Mutational analysis of a nanobody against a bacterial NAD(P)-dependent dehydrogenase

The target was a bacterial NAD(P)-dependent dehydrogenase of the short-subunit alcohol dehydrogenase family.

Target sequence, possibly a single domain: MKTLTVIITGASTGIGRAIAALFLEQGHNVVINAAHENNLITAFNELGLHHQLAMVAGDISNISTGKLLVETAVARFGAVDVLVNNAGIFEAKPFLEVDEAYLDRFLNINLKGTFFTTQAAIT

Starting nanobody, numbered sequentially along the chain: QVQLVESGGGLVQAGGSLRLSCAASRRTGRIIAMAWFRQAPGKEREFVAKITSGGDGTTYGDSVKGRFTISRDKGKNTVYLQMDSLKPEDTAVYYCAAQLFEGGVFVGGSNYYWGQGTQVTVSS

Modelled complex:
Amino acid sequence: MKTLTVIITGASTGIGRAIAALFLEQGHNVVINAAHENNLITAFNELGLHHQLAMVAGDISNISTGKLLVETAVARFGAVDVLVNNAGIFEAKPFLEVDEAYLDRFLNINLKGTFFTTQAAIT
Amino acid sequence: QVQLVESGGGLVQAGGSLRLSCAASRRTGRIIAMAWFRQAPGKEREFVAKITSGGDGTTYGDSVKGRFTISRDKGKNTVYLQMDSLKPEDTAVYYCAAQLFEGGVFVGGSNYYWGQGTQVTVSS
Repeated sequence: MKTLTVIITGASTGIGRAIAALFLEQGHNVVINAAHENNLITAFNELGLHHQLAMVAGDISNISTGKLLVETAVARFGAVDVLVNNAGIFEAKPFLEVDEAYLDRFLNINLKGTFFTTQAAIT
Repeated sequence: QVQLVESGGGLVQAGGSLRLSCAASRRTGRIIAMAWFRQAPGKEREFVAKITSGGDGTTYGDSVKGRFTISRDKGKNTVYLQMDSLKPEDTAVYYCAAQLFEGGVFVGGSNYYWGQGTQVTVSS
């Protein structure tokens, strides 16, 4: 069985964390990401300080976060085989109440973050 | 970076007990785990015990399972090693160690920061 190296964004809680746990259980290498260090540290501890697990704190809307994720995966595990773009925000808001700052926050995380994380992983 | 200060070492008779303490002062980053290692003269440094920052994840070396217990204070970066049923083979310098989450990255199995060590001598 081939050991895969998997990067999962937004993986400190919820679906992303569950995906991380499953890949680790199957013997794969996993790099988890989340914006908040406390949540990430908690997830890492509850995943058992696994030797095949790494974590990278950062907001995926920053291009440097995606680069650091790939660099970490390559440096520690030698490859990037799978990228799970799980990070994102959803918050329902009446159309007329959306201001530019609110819309920019969604675009920066959901669109820009996904794009540049994927760009870093392909290289 | 982190500064680690061990205390509680000394001389104890075989079958006795001793408790070591290690206090950490953080300068950068977050402590992910703290651990104890030991080194007897002429031997390689040996893993003894490790505890996660949350306190739930403990791991022990095979030679000390059932005799040693690692624990920590909540709210402080202080860990303890309770050593029971001590044997002359436990004689060593005991080192406190820590793994830190710094620069936004932590990898499993990352390098440890080390304390200066405290001597434990078990006499027969």

All structures and effects on binding described here were computed, and none was measured experimentally.

The first mutant, Thr52→Glu in CDR2 with Gly104→Phe in CDR3, ranked far lower than the starting nanobody, which served as the reference until a mutant outranked it. Thr52 had rested against target Leu49, and Gly104 had made a main-chain hydrogen bond with target strand residue Ala57. The mutant had no reliable pose. A charge beside leucine or a bulky ring at the strand pairing could have been responsible.

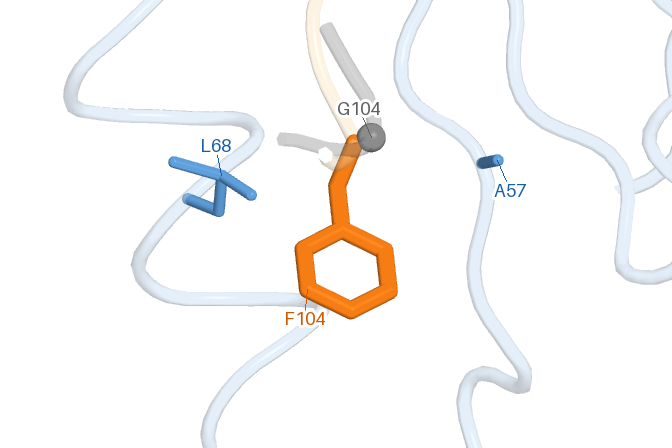
Binder Gly104→Phe near target Ala57 and Leu68, with the old residue in gray, the new one in orange and target residues in blue. Only one of the repeated predictions is pictured each time, with dashes for its possible hydrogen bonds; only those that persist from model to model count as bonds in the text.

Predicted affinity was also far lower for Arg30→Leu in CDR1 with Gly103→Phe in CDR3. Arg30 had formed a salt bridge with target Glu37, hydrogen-bonded to Asn38 and touched Ile41, whereas Gly103 had only grazed target Leu68. Leucine cannot make those polar bonds, but the complex was too uncertain to show which mutation mattered.

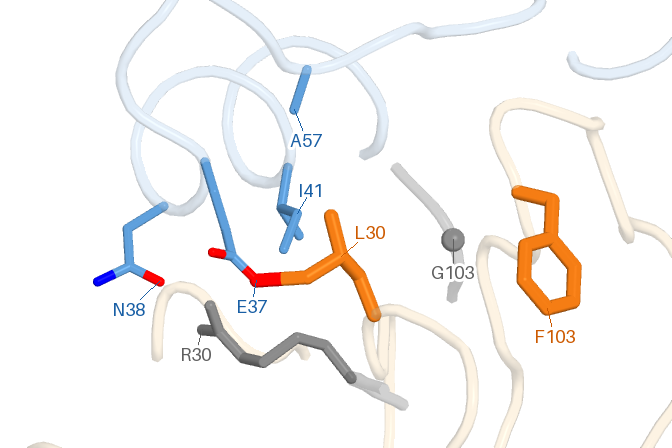
Binder Arg30→Leu and Gly103→Phe with target Glu37, Asn38, Ile41 and Ala57.

Gly54→Asp in CDR2 left predicted affinity about the same and was not kept. Like glycine, the aspartate made only marginal contact with target Asn45, suggesting that this peripheral position had room for a charge but no use for it.

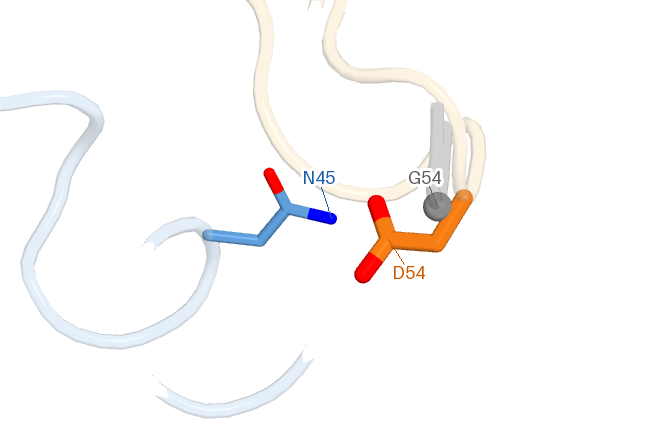
Binder Gly54→Asp beside target Asn45.

The CDR3 mutant Phe101→Ala with Phe106→Asn was expected to be a much weaker binder. Phe101 had bridged target helix residues Glu37 and Ile41 and strand residues Met55 and Ala57. Phe106 had lain against target Phe44 and Met55 while pairing with the Met55 backbone. No dependable pose emerged, probably because removing both rings stripped the interface of its hydrophobic core.

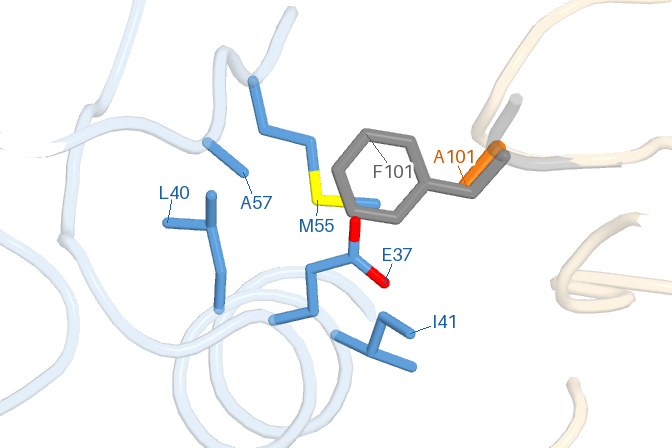
Binder Phe101→Ala, laid onto the reference pose, with target Glu37, Leu40, Ile41, Met55 and Ala57.

Ile32→Trp in CDR1 with Ser53→Leu in CDR2 ranked far lower. Ile32 had fitted against target Ile41 and Met55, and Ser53 had hydrogen-bonded to target Asn45. The mutant could not be placed with confidence. Tryptophan may have been too large for the site, and leucine lacks the hydroxyl that suits an asparagine partner.

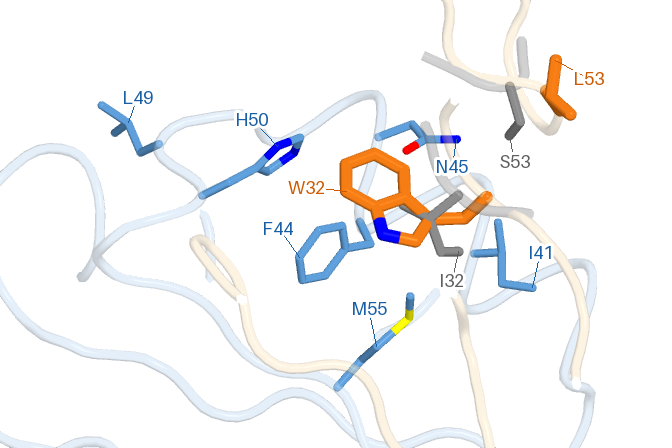
Binder Ile32→Trp and Ser53→Leu near target Ile41, Phe44, Asn45 and Met55.

With Gly54→Thr, the nanobody ranked about level with the reference, which was retained. Threonine turned the glancing contact with target Asn45 into a hydrogen bond. A bond at the rim may merely replace one to water, which would fit the indifference of this position to both substitutions.

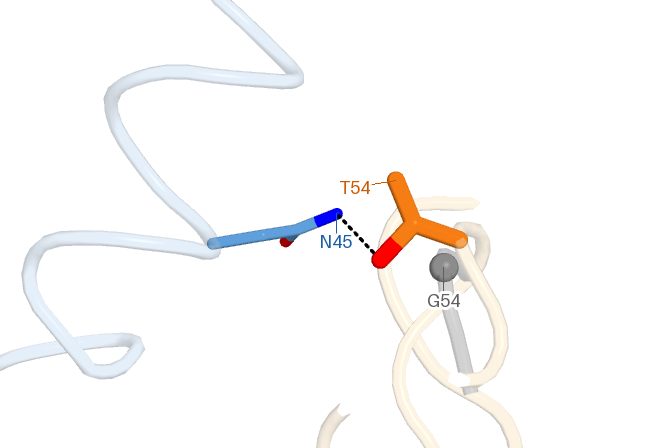
Binder Gly54→Thr beside target Asn45.

Phe106→Leu with Gly108→Leu was expected to reduce affinity greatly. In the reference, the Phe106 ring met target Phe44 and Met55, while the Gly108 backbone hydrogen-bonded to the target's Leu53 backbone and to Arg76. The mutant's placement was unresolved. Loss of the ring, crowding where glycine had approached the strand, or both could account for the result.

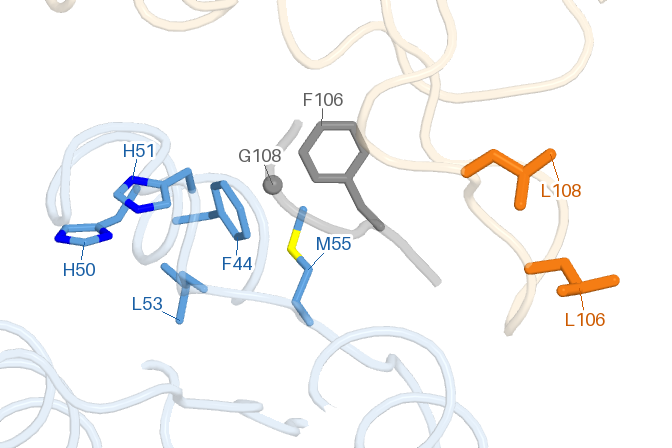
Binder Gly108→Leu and Phe106→Leu, laid onto the reference pose, near target Phe44, His51, Leu53 and Met55.

Asp56→Ser in CDR2 with Val107→Tyr in CDR3 ranked higher and became the reference. Neither residue at position 56 contacted the target steadily. Val107 had touched target Ala54 and Arg76, whereas tyrosine lay against helix residues Thr72 and Arg76 and hydrogen-bonded to the latter through its backbone. Binder Ile32 exchanged target Met55 for Phe44, binder Thr52 and Phe101 gained contact with target Asn45 and Leu40, respectively, and binder Gly108 lost its hydrogen bonds. An aromatic ring plausibly suited the long arginine side chain, although removing the charge at position 56 may also have contributed.

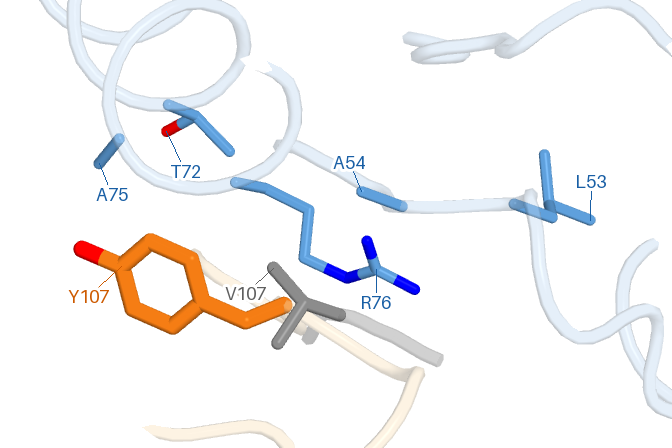
Binder Val107→Tyr with target Leu53, Ala54, Thr72, Ala75 and Arg76.

Phe106→Ile alone gave a far lower predicted affinity than this reference. No credible pose remained once the ring adjoining target Phe44 and Met55 was gone. Hydrophobicity was apparently insufficient here: the site seemed to need the size and flat shape of phenylalanine, consistent with the earlier mutants carrying asparagine or leucine.

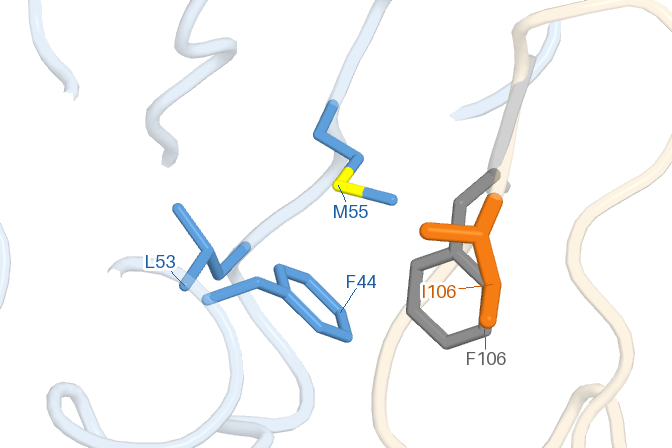
Binder Phe106→Ile with target Phe44, Leu53 and Met55.

Thr52→Asn was expected to enhance affinity and was carried forward. Asparagine preserved the contacts of threonine with target Asn45 and Leu49 and added a hydrogen bond to the Asn45 backbone. Binder Ser53 also regained the bond to Asn45 seen in the starting design. A neutral amide probably suited this end of the helix because it can donate a hydrogen bond to a backbone carbonyl, which the charged glutamate tried earlier could not.

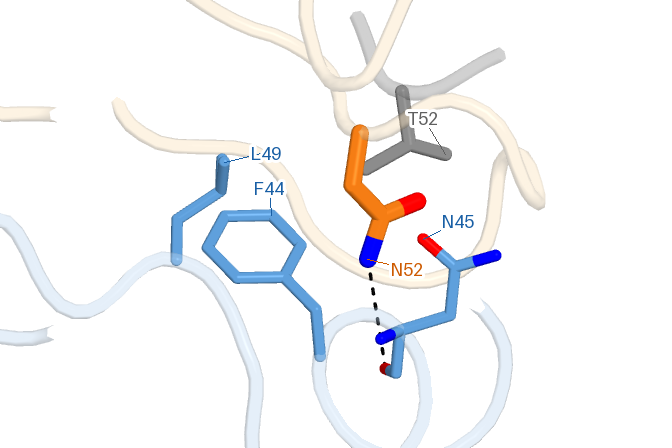
Binder Thr52→Asn with target Phe44, Asn45 and Leu49.

The mutant combining Ile32→Val and Gly57→Ser was expected to be a stronger binder and became the next reference. The shorter valine kept contact with target Phe44 but gave up Ile41. Ser57 settled against target Leu49, which glycine had scarcely reached, and binder Ser56 gained a hydrogen bond to the backbone of target Asn45. A closer fit of CDR2 may explain the gain, but neither mutation was tested alone.

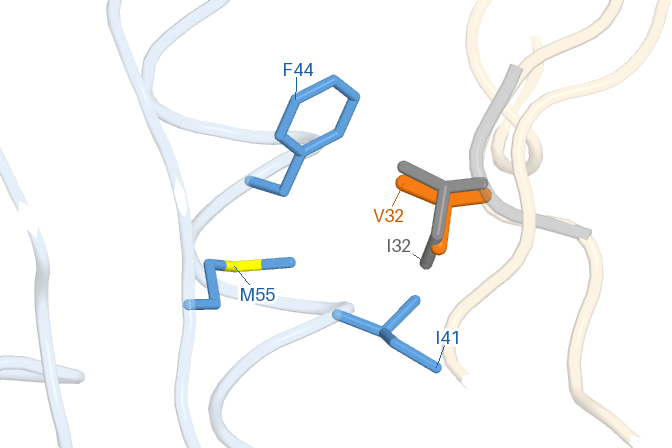
Binder Ile32→Val with target Ile41, Phe44 and Met55.

Gly108→Pro ranked far lower. Glycine had by then only brushed target Leu53 and Arg76, whereas proline pressed against His51, Gln52, Leu53 and Ala54. Binder Val32 and Ser57 also gained contacts, but binder Asn52, Thr59 and Tyr107 lost theirs with target Phe44, Leu49 and Thr72, respectively. The contacts alone did not explain so large a drop; the rigid proline may have strained CDR3 and shifted the other loops.

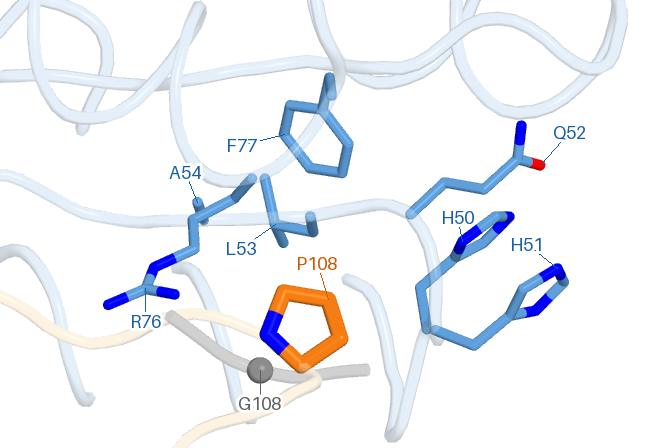
Binder Gly108→Pro near target His51, Gln52, Leu53, Ala54 and Arg76.

For Arg30→Ser with Gly108→Pro, predicted affinity was far lower than for the reference. Serine hydrogen-bonded to target Glu37, replacing the arginine's bond to Asn38 and its contact with Ile41. Proline met target His51 and Leu53, and binder Phe101 lost contact with target Ala57. Because proline alone had caused a large drop, the effect of Ser30 could not be judged.

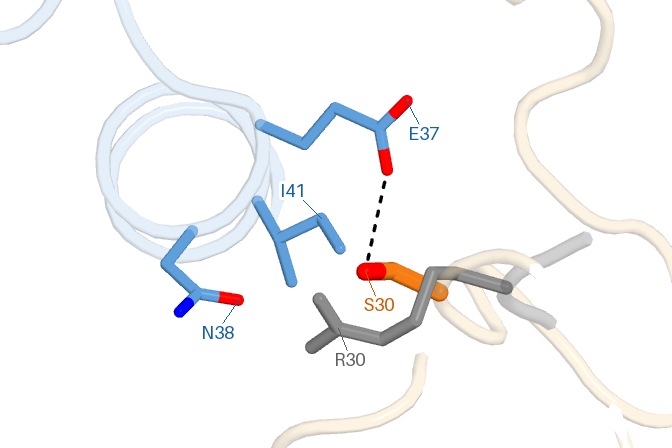
Binder Arg30→Ser with target Glu37, Asn38 and Ile41.

The reversion Tyr107→Val with Gly108→Pro was expected to reduce affinity sharply. Valine returned to target Ala54 and Arg76, giving up Thr72. Proline contacted the target from His51 to Ala54 and at Arg76 and Phe77, and it took over the backbone hydrogen bond to Arg76. Neither this broad contact nor the smaller neighbor appeared to compensate for proline.

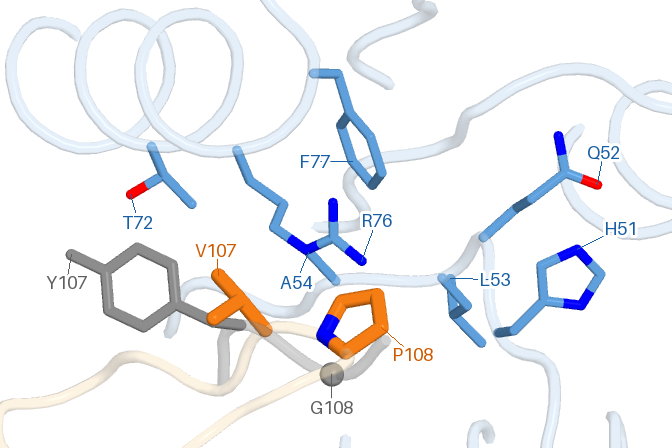
Binder Gly108→Pro and Tyr107→Val near target His51, Leu53, Ala54, Thr72, Arg76 and Phe77.

Phe106→Ile with Tyr107→Gln ranked far lower, leaving the reference unchanged. The mutations removed the rings that had engaged target Phe44 and Met55 on one side and Thr72 and Arg76 on the other, and no trustworthy pose was obtained. Ile106 alone had behaved likewise, so the result said little about glutamine.

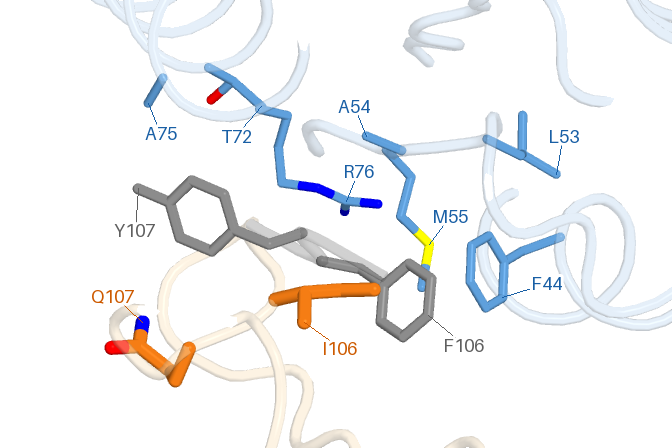
Binder Phe106→Ile and Tyr107→Gln near target Phe44, Met55, Thr72 and Arg76.

The best design carried Ile32→Val, Thr52→Asn, Asp56→Ser, Gly57→Ser and Val107→Tyr. It ranked far higher than the starting nanobody, and its interface was modelled with confidence.

Final sequence: QVQLVESGGGLVQAGGSLRLSCAASRRTGRIVAMAWFRQAPGKEREFVAKINSGGSSTTYGDSVKGRFTISRDKGKNTVYLQMDSLKPEDTAVYYCAAQLFEGGVFYGGSNYYWGQGTQVTVSS

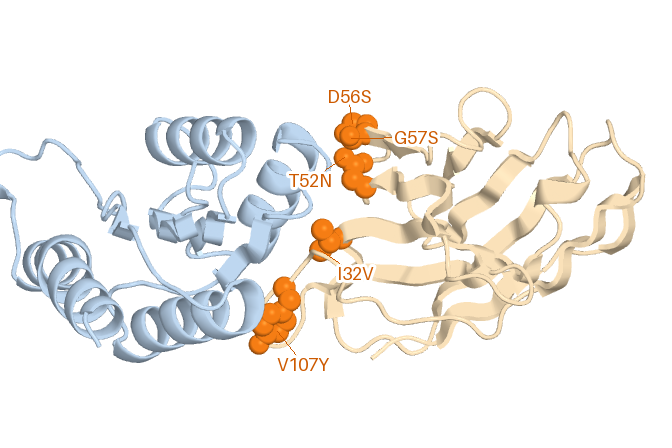
The final complex, with the target in pale blue, the binder in pale orange and side chains that differ from the start as orange spheres.

Overall, the predictions favored a CDR3 that ran along the target strand, with binder Gly104, Phe106 and Gly109 making main-chain hydrogen bonds to target Ala57, Met55 and His51. Aromatic side chains anchored this loop: Phe101 between the target's Ile41 helix and the strand, Phe106 on Phe44 and Met55, and Tyr107 on Thr72 and Arg76. Of these, only Phe106 was tested in isolation. In CDR2, the predictions favored small, neutral polar residues (Asn52, Ser53, Ser56 and Ser57) around target Asn45 and Leu49, most clearly Asn52, while position 54 made little difference. CDR1 supplied Arg30 at target Asn38 and Ile41 and a compact hydrophobic residue, Val32, at Phe44. The clearest changes to avoid were loss of the ring at binder position 106 and proline at 108, despite its added contacts. Bulkier residues at 32, 53, 103 and 104, leucine at 30 or 108, glutamate at 52 and alanine at 101 were also suspect, although each was tried only in a double mutant.